A protein surface that mixes carboxylates with exposed aromatic and aliphatic side chains poses a double problem for a binder, which must cover the nonpolar groups while compensating any charges it removes from water. The site considered here, on a bacterial DUF1653 domain-containing protein, is such a surface, formed by several strands and neighbouring loops. The binder is a nanobody (VHH).

The target sequence, which may be one domain of the protein, is: MNGDVRDFVDRIHYGDELVFMYRGQKFFLEGLFQDDNKFTTYLDRWELPGTDYIWVGKGDKTYPVQEFLMARLWDGRTFWEAESEMEWVDY

The starting nanobody sequence is: EVQLVESGGGLVQPGGSLTLSCAASGFTFSTYGMAWYRQAPGKKRELVAYITIPGYTSYMKSVKGRFTISRDNAKNSVYLQMNSLRAEDTAVYYCAAARRRRNVDYWGQGTLVTVSS

This is the structural model for those sequences.
């Protein structure tokens, strides 16, 4: 990934909005904090939607960052296995 | 009390331009994604443009290259520059604030844009 991948991951912990490219497609990652310690991370396609989320994860006390990073969303690979092919667009 | 107040709508000829403005109050503007939606008579309200908290922008296909969304966190304001307007752009335009792009938390009352010869 261009830029600092540690900073990218850190922003997921804060529930920030992130836009990135993987193999010619744009993705949108965002977090929602709700009362009673509900933390949800949403992975969407960047293009304005007509489809379901690609991935949704729920955390009890924090955003589910490890679950996202270990999910095999990238042609059967984890984020860590695929991030060398990713471009952080809104860096 | 949360308020989103749109302004800048009006009547314009095809090929013309308008700038819509939205002044926000009653919430922490810098922590919300902002959007413009529009609704033409007899049609569903549709997302026209979205701007992320850091300022990255997305547009519906039919307006890409003609419309520009921008935000000014110091003024708690979001803008829509509309160029090369067409009759199909006629609609009520709504400012929207969202913590999650697919779920609007706050709506404005709307401003009418009419594109007619």
């Amino acid at each position: 990934m261009n830029g600092d991948v540690r900073d990218f991951v850190d922003r997921i912990h804060y529930g920030d909005e992130l836009v990135f490219m993987y193999r010619g497609q744009k993705f949108f990652l965002e977090g929602l904090f709700q009362d009673d310690n509900k933390f949800t991370t949403y992975l969407d396609r960047w293009e304005l939607p007509g489809t379901d989320y690609i991935w949704v994860g729920k955390g009890d006390k924090t955003y589910p960052v490890q679950e996202f990073l270990m999910a095999r969303l990238w042609d059967g690979r984890t984020f860590w296995e695929a991030e060398s092919e990713m471009e952080w667009v809104d860096y | 009390e949360v308020q989103l107040v749109e302004s800048g709508g009006g009547l314009v000829q095809p090929g013309g331009s308008l700038t819509l403005s939205c002044a926000a109050s009653g919430f922490t503007f810098s922590t919300y994604g902002m959007a413009w939606y529009r609704q033409a008579p007899g049609k569903k309200r549709e997302l026209v443009a979205y701007i992320t908290i850091p300022g990255y922008t997305s547009y519906m296909k039919s307006v890409k290259g003609r419309f520009t969304i921008s935000r000014d966190n110091a003024k708690n304001s979001v803008y829509l520059q509309m160029n090369s307007l067409r009759a199909e752009d006629t609609a009520v335009y709504y400012c929207a604030a969202a913590r999650r792009r697919r779920n609007v938390d706050y709506w404005g009352q709307g401003t009418l844009v009419t594109v007619s010869s």

Residues are numbered sequentially along each chain, without an antibody numbering scheme. All structures and effects on binding described here are computed predictions, and none has been measured. Each mutant is compared with the parent sequence, meaning the best design up to that point.

In the starting model, CDR2 lies against target E17, V19, F28 and W46, while the arginines of CDR3 reach a region that includes target E30, D44 and Y53.

The first mutant combines Y56R in CDR2 with R102I in CDR3, and it underperforms the parent sequence in silico by a wide margin. Binder Y56 rests against target V19, W46, V89 and D90 and hydrogen-bonds to K26, while binder R102 forms a salt bridge with target D44. The mutant cannot be placed reliably, so its contacts are unknown, but it gives up both an aromatic surface and a paired charge.

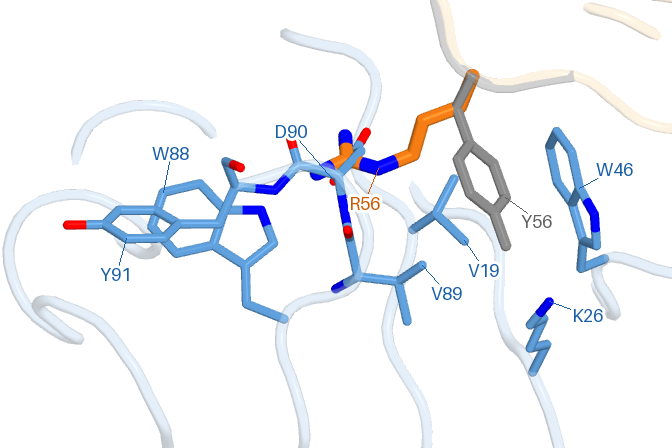
Y56R is overlaid on the parent pose near target V19, K26, W46 and V89, with the old side chain gray, the new one orange and target residues blue. In every panel, a dashed line is a polar contact in that particular model; the text goes by what most predictions agree on, which may be fewer bonds.

Y56H with R102K also underperforms heavily in silico, and yields no dependable complex. Histidine keeps a ring and lysine keeps a positive charge. The smaller ring may nevertheless cover less of the patch around target V19, and an amine may be unable to engage both target D44 and the T51 backbone as arginine does.

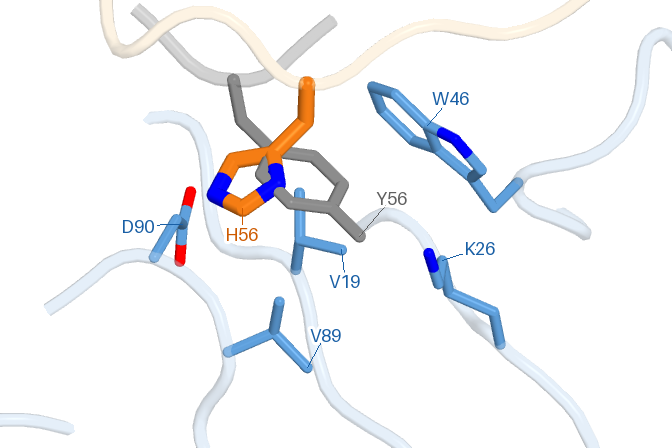
Y56H is shown with target V19, K26, W46, V89 and D90.

Pairing T52A with Y59F, both in CDR2, produces a mutant that greatly underperforms in silico. Binder T52 nestles against target E17, F28 and W46, whereas binder Y59 only grazes target L48. Alanine could leave a gap where threonine sits, although with two edits and no credible pose this remains an inference.

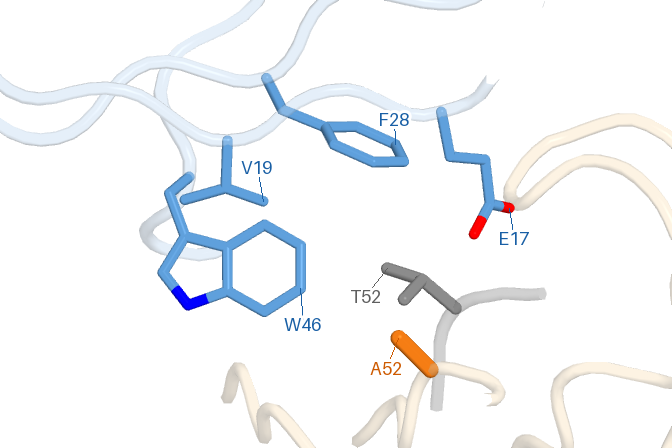
T52A is shown among target E17, V19, F28 and W46.

With T52V and I53P, the design again falls far below the parent sequence in silico, and its orientation is unresolved. Valine preserves the branched shape of threonine but lacks its hydroxyl. Binder I53 makes a backbone hydrogen bond to target E17, which proline, with no amide hydrogen and a constrained backbone, could disrupt.

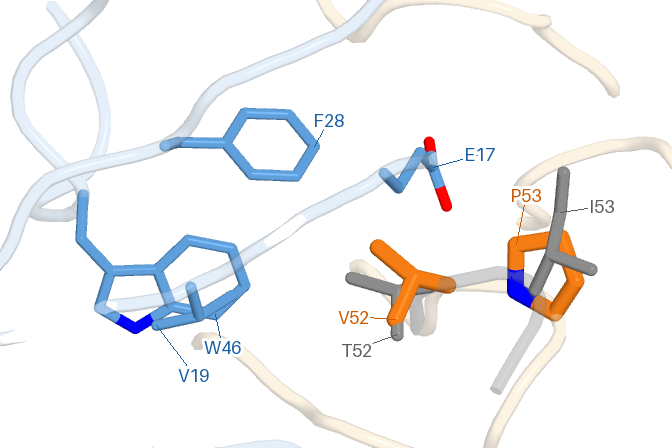
T52V and I53P are overlaid on the parent pose beside target E17, V19, F28 and W46.

The Y56R and R101H mutant underperforms severely in silico. In the parent, binder R101 lies against target F28 and W46, forms a salt bridge with D44 and hydrogen-bonds to the backbone of R45 and W46. No trustworthy pose emerges, but histidine, shorter and mostly neutral, seems ill suited to these roles, and the ring at binder position 56 is lost as well.

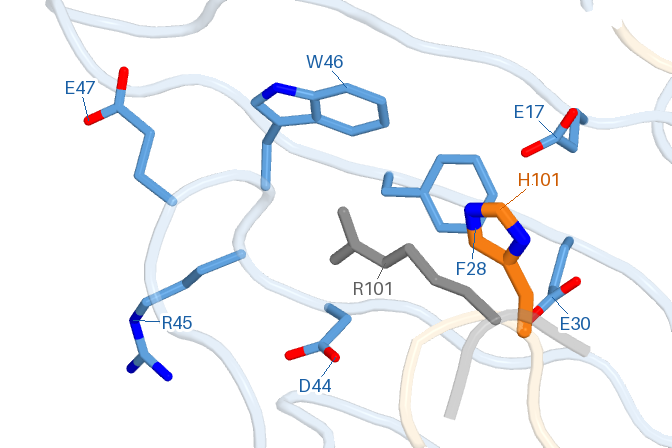
R101H is shown with target F28, E30, D44, R45 and W46.

G33D in CDR1, together with S58T in CDR2, underperforms by a large margin in silico. Binder G33 sits at the fringe of target E17, so aspartate might bring like charges together. Threonine adds a methyl group where binder S58 meets target W46. The model settles on no arrangement that could distinguish these effects.

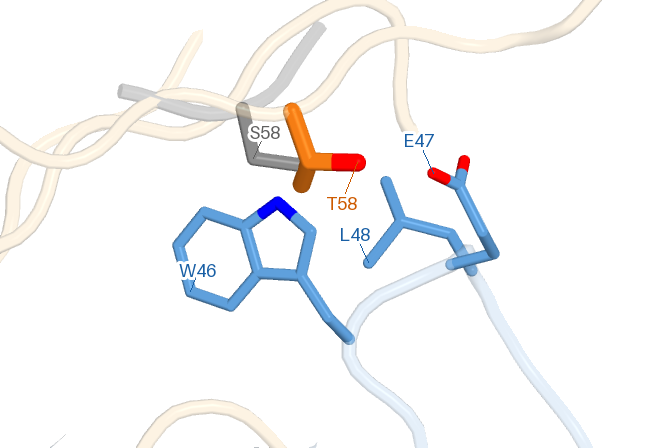
S58T is shown beside target W46, E47 and L48.

When S58N accompanies R101I, the mutant strongly underperforms in silico and cannot be positioned with confidence. Isoleucine is nonpolar enough for target F28 and W46, but its side chain offers nothing to D44 or the nearby backbone carbonyls. Asparagine, placing a larger polar group by target W46, may add to the cost.

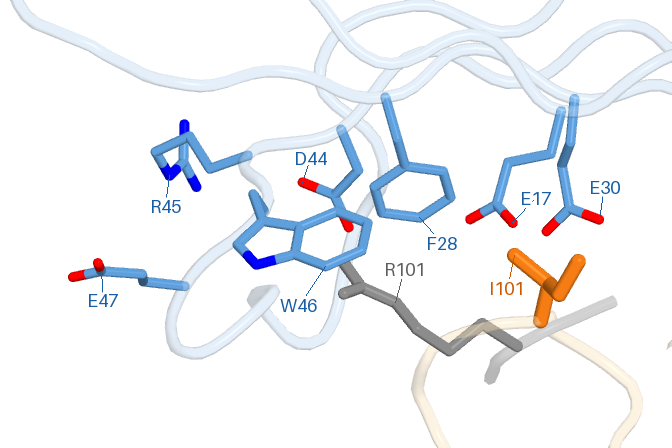
R101I is shown with target F28, E30, D44 and W46.

The mutant carrying I53K and Y59L greatly outperforms in silico and becomes the parent sequence. Binder K53 retains the backbone hydrogen bond and packing that isoleucine makes with target E17. Binder L59 has no persistent contact, and framework K64 gains a salt bridge with target E47. A positive charge plausibly suits the acidic surroundings of position 53, but K53 shows no salt bridge of its own, and neither edit can be credited alone.

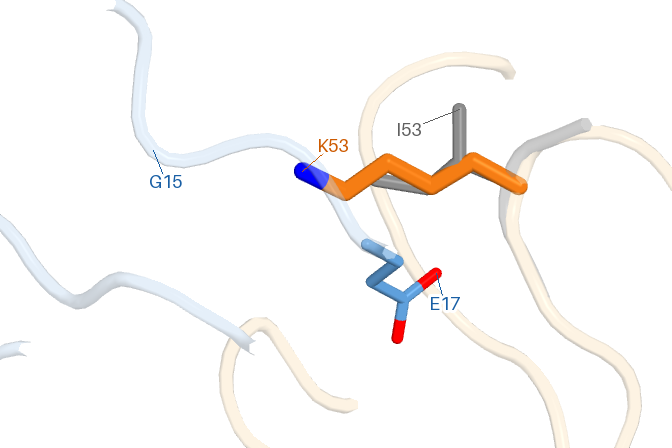
I53K is shown next to target G15 and E17.

On this new parent, K53R with S58V underperforms sharply in silico. Arginine adds a salt bridge with target E17 and a hydrogen bond to the G15 backbone, and valine still touches target W46. Elsewhere, binder Y50 gains contact with that tryptophan, but binder T52 and Y56 lose it, and framework L47 parts from target L48. The added polar contacts may therefore come at the expense of more valuable packing.

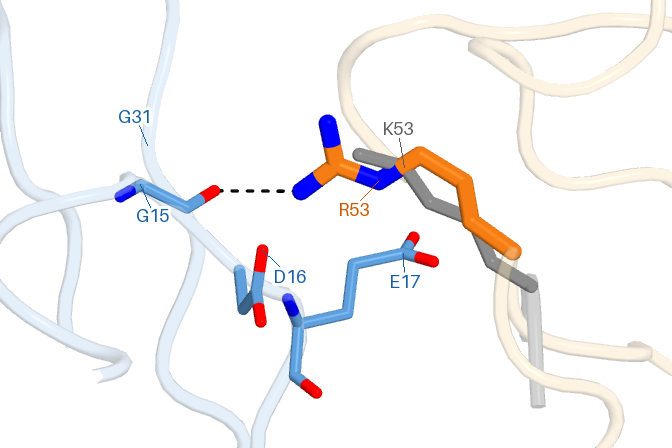
K53R is shown with target G15, D16, E17 and G31.

Y56F combined with R100H leaves the design far behind the parent sequence in silico. Phenylalanine stays against target W46, V89 and D90, but loses V19 and, lacking a hydroxyl, the hydrogen bond to K26. Histidine trades the hydrogen bond of binder R100 with target Y53 for one with E30, and touches target L32 as binder R99 leaves it. New contacts from binder S58 to target W46 and L48 apparently do not compensate.

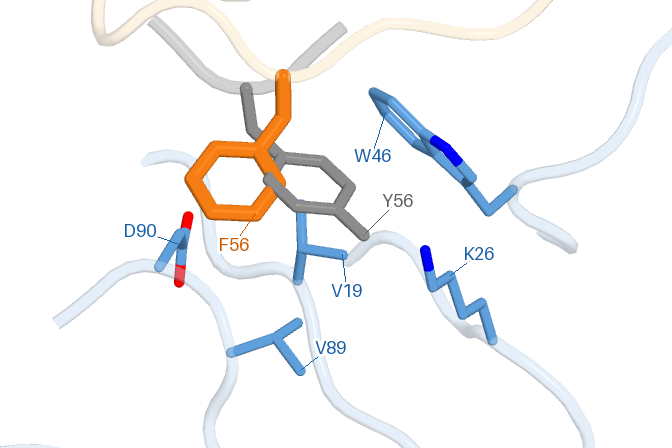
Y56F is shown against target V19, K26, W46, V89 and D90.

Introducing T52V alongside the reversion L59Y gives a mutant that underperforms drastically in silico, with no reliable pose. Binder L59 has no stable contact to lose, whereas T52 adjoins target E17, F28 and W46. Its hydroxyl may be preferable to a methyl beside the carboxylate, although restoring tyrosine could also undo part of the earlier gain.

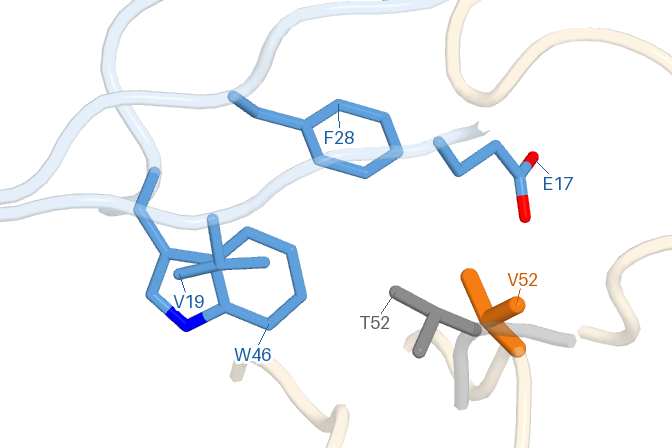
T52V is shown among target E17, V19, F28 and W46.

The CDR3 edits R100N and R101K together underperform markedly in silico. Asparagine hydrogen-bonds to target E30 and Y53 but no longer rests on Y42. Lysine keeps contact with target F28 and W46, yet loses L48, the D44 salt bridge and the hydrogen bond to the R45 backbone. This suggests that charge alone cannot replace the broad guanidinium group, which donates hydrogen bonds in several directions.

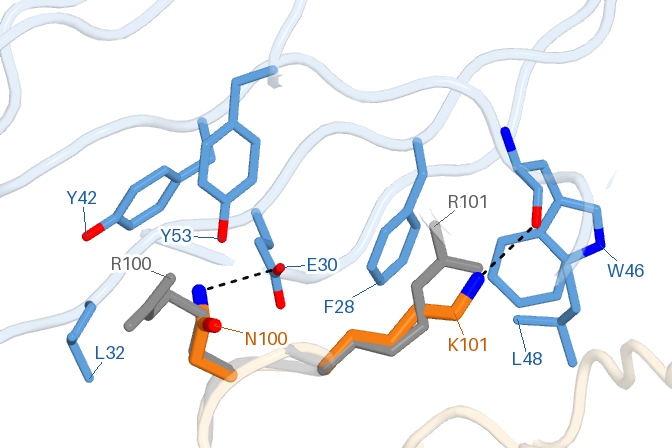
R101K and R100N are shown with target F28, E30, Y42, W46 and Y53.

S58V with L59F outperforms the parent sequence in silico, and both edits are carried forward. Where serine touches only target W46, valine spans W46, E47 and L48, consistent with a small hydrophobic group fitting this loop. Binder F59 merely brushes target L48, and binder Y56 loses its hydrogen bond to target K26. Since S58V fares poorly alongside K53R, any benefit it brings seems to depend on the rest of CDR2.

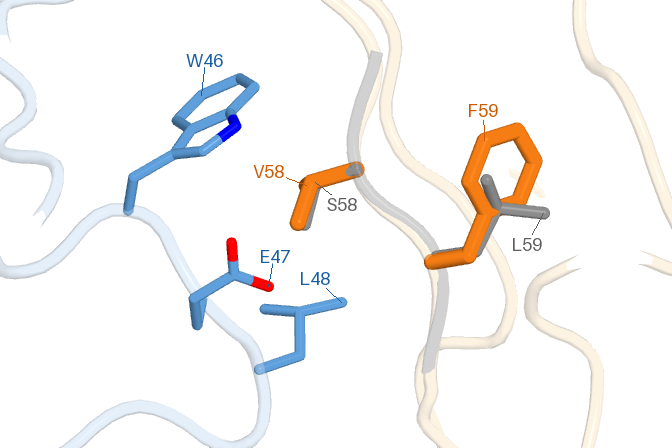
S58V and L59F are shown beside target W46, E47 and L48.

Against this updated parent, Y50T with R101K underperforms in silico by a great deal. Binder Y50 makes only glancing contact with target E17 and F28, though its ring could support neighbouring side chains. Lysine may again fail to reproduce the network of binder R101 around target D44, but the pose is too uncertain to tell.

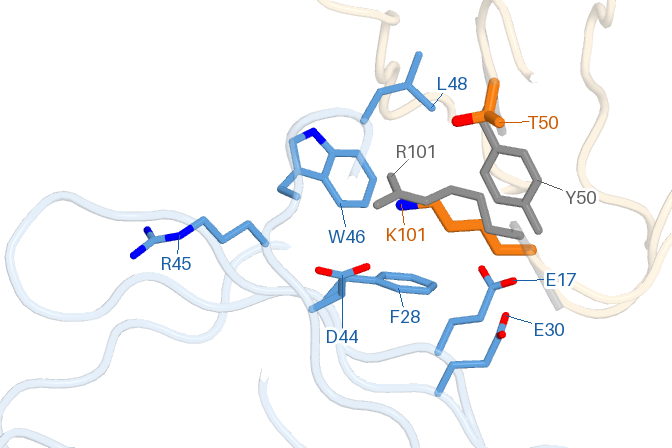
R101K and Y50T are shown with target E17, F28, D44 and W46.

A mutant bearing Y56R and R101F likewise underperforms severely in silico and has no well-defined placement. In this parent, binder Y56 lies against target L18, V19, W46 and V89 through Y91, and hydrogen-bonds to W88 and the V89 backbone. Flexible arginine probably fits that patch poorly, while phenylalanine at binder position 101 cannot supply a salt bridge or side-chain hydrogen bonds.

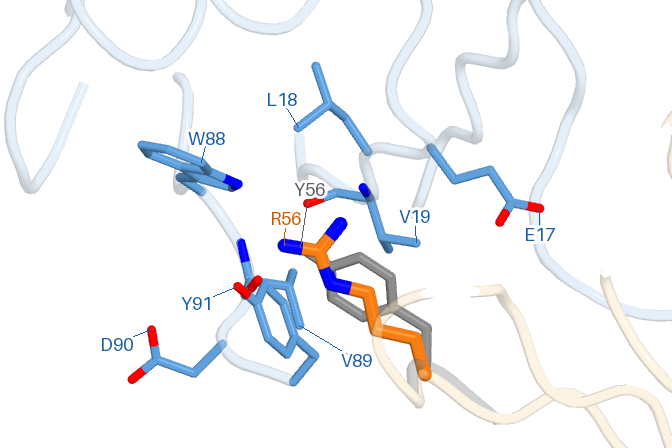
Y56R is overlaid on the parent pose near target L18, V19, W88, V89 and Y91.

For G33N with T52V, the result in silico is another large shortfall. Binder G33 has no lasting target contact, but a side chain there might crowd or reshape CDR1. Valine once more removes the hydroxyl near target E17. Every mutant containing T52V lacks a convincing pose, which implicates that edit without isolating it.

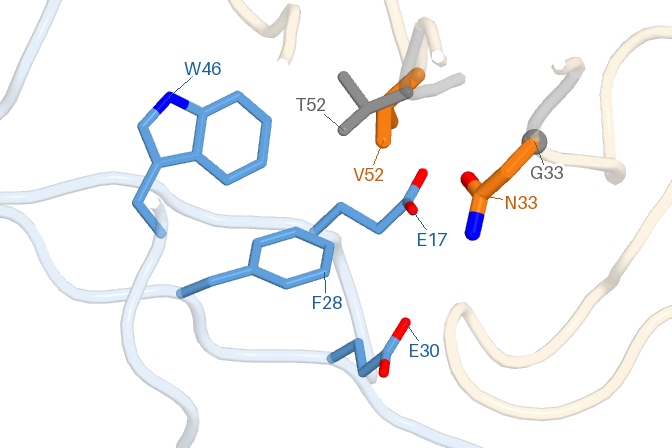
T52V and G33N are overlaid on the parent pose beside target E17, F28, E30 and W46.

P54S, paired with the reversion V58S, greatly underperforms the parent sequence in silico. Binder S54 and T52 gain hydrogen bonds to target E17, but the proline's contact with target Y91 disappears, and binder S58 reaches only target W46. Binder Y56 also loses target D90, and binder K64 its salt bridge with target E47. As with K53R, extra bonds to the glutamate appear not to repay losses elsewhere.

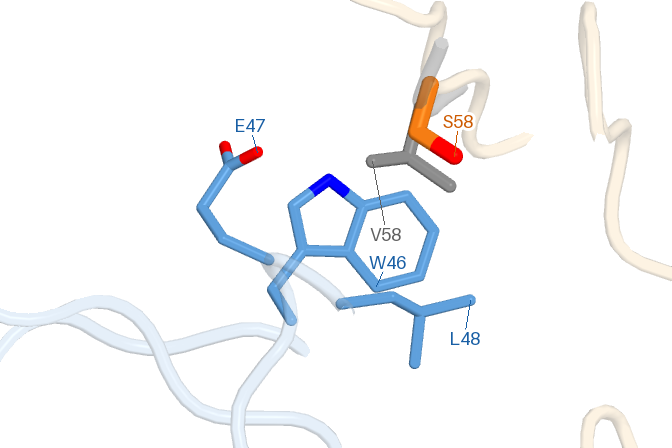
V58S is shown beside target W46, E47 and L48.

The best design of the series thus carries I53K, S58V and Y59F. It far outperforms the starting nanobody in silico, although its predicted interface is only moderately confident.

Its sequence is: EVQLVESGGGLVQPGGSLTLSCAASGFTFSTYGMAWYRQAPGKKRELVAYITKPGYTVFMKSVKGRFTISRDNAKNSVYLQMNSLRAEDTAVYYCAAARRRRNVDYWGQGTLVTVSS

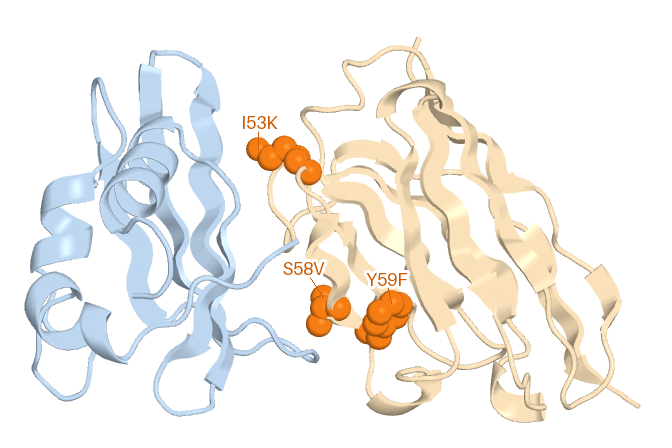
The final complex is shown with the target pale blue, the binder pale orange and the side chains that differ from the start as orange spheres.

Because every mutant carries two edits, preferences at single positions are inferences. The predictions favor a binder that surrounds target W46 with close packing and meets the nearby carboxylates with positive charge. In CDR3, this means keeping arginine at three positions: R100 against target E30, Y42 and Y53, R101 across target F28, W46 and D44, and R102 beside target D44 and T51. In CDR2, they favor a small polar threonine at 52, lysine at 53 with its backbone bonded to target E17, proline at 54, and tyrosine at 56 for both its ring and its hydroxyl. Valine at 58, accompanied by phenylalanine at 59, covers the target loop from W46 to L48, supported by framework L47 and K64.

The predictions disfavor mutants that replace those arginines, T52 or Y56, even with similar residues, and those that add a side chain at binder position 33 or a proline at 53. They also weigh against gaining polar contacts to target E17 at the cost of the surrounding packing.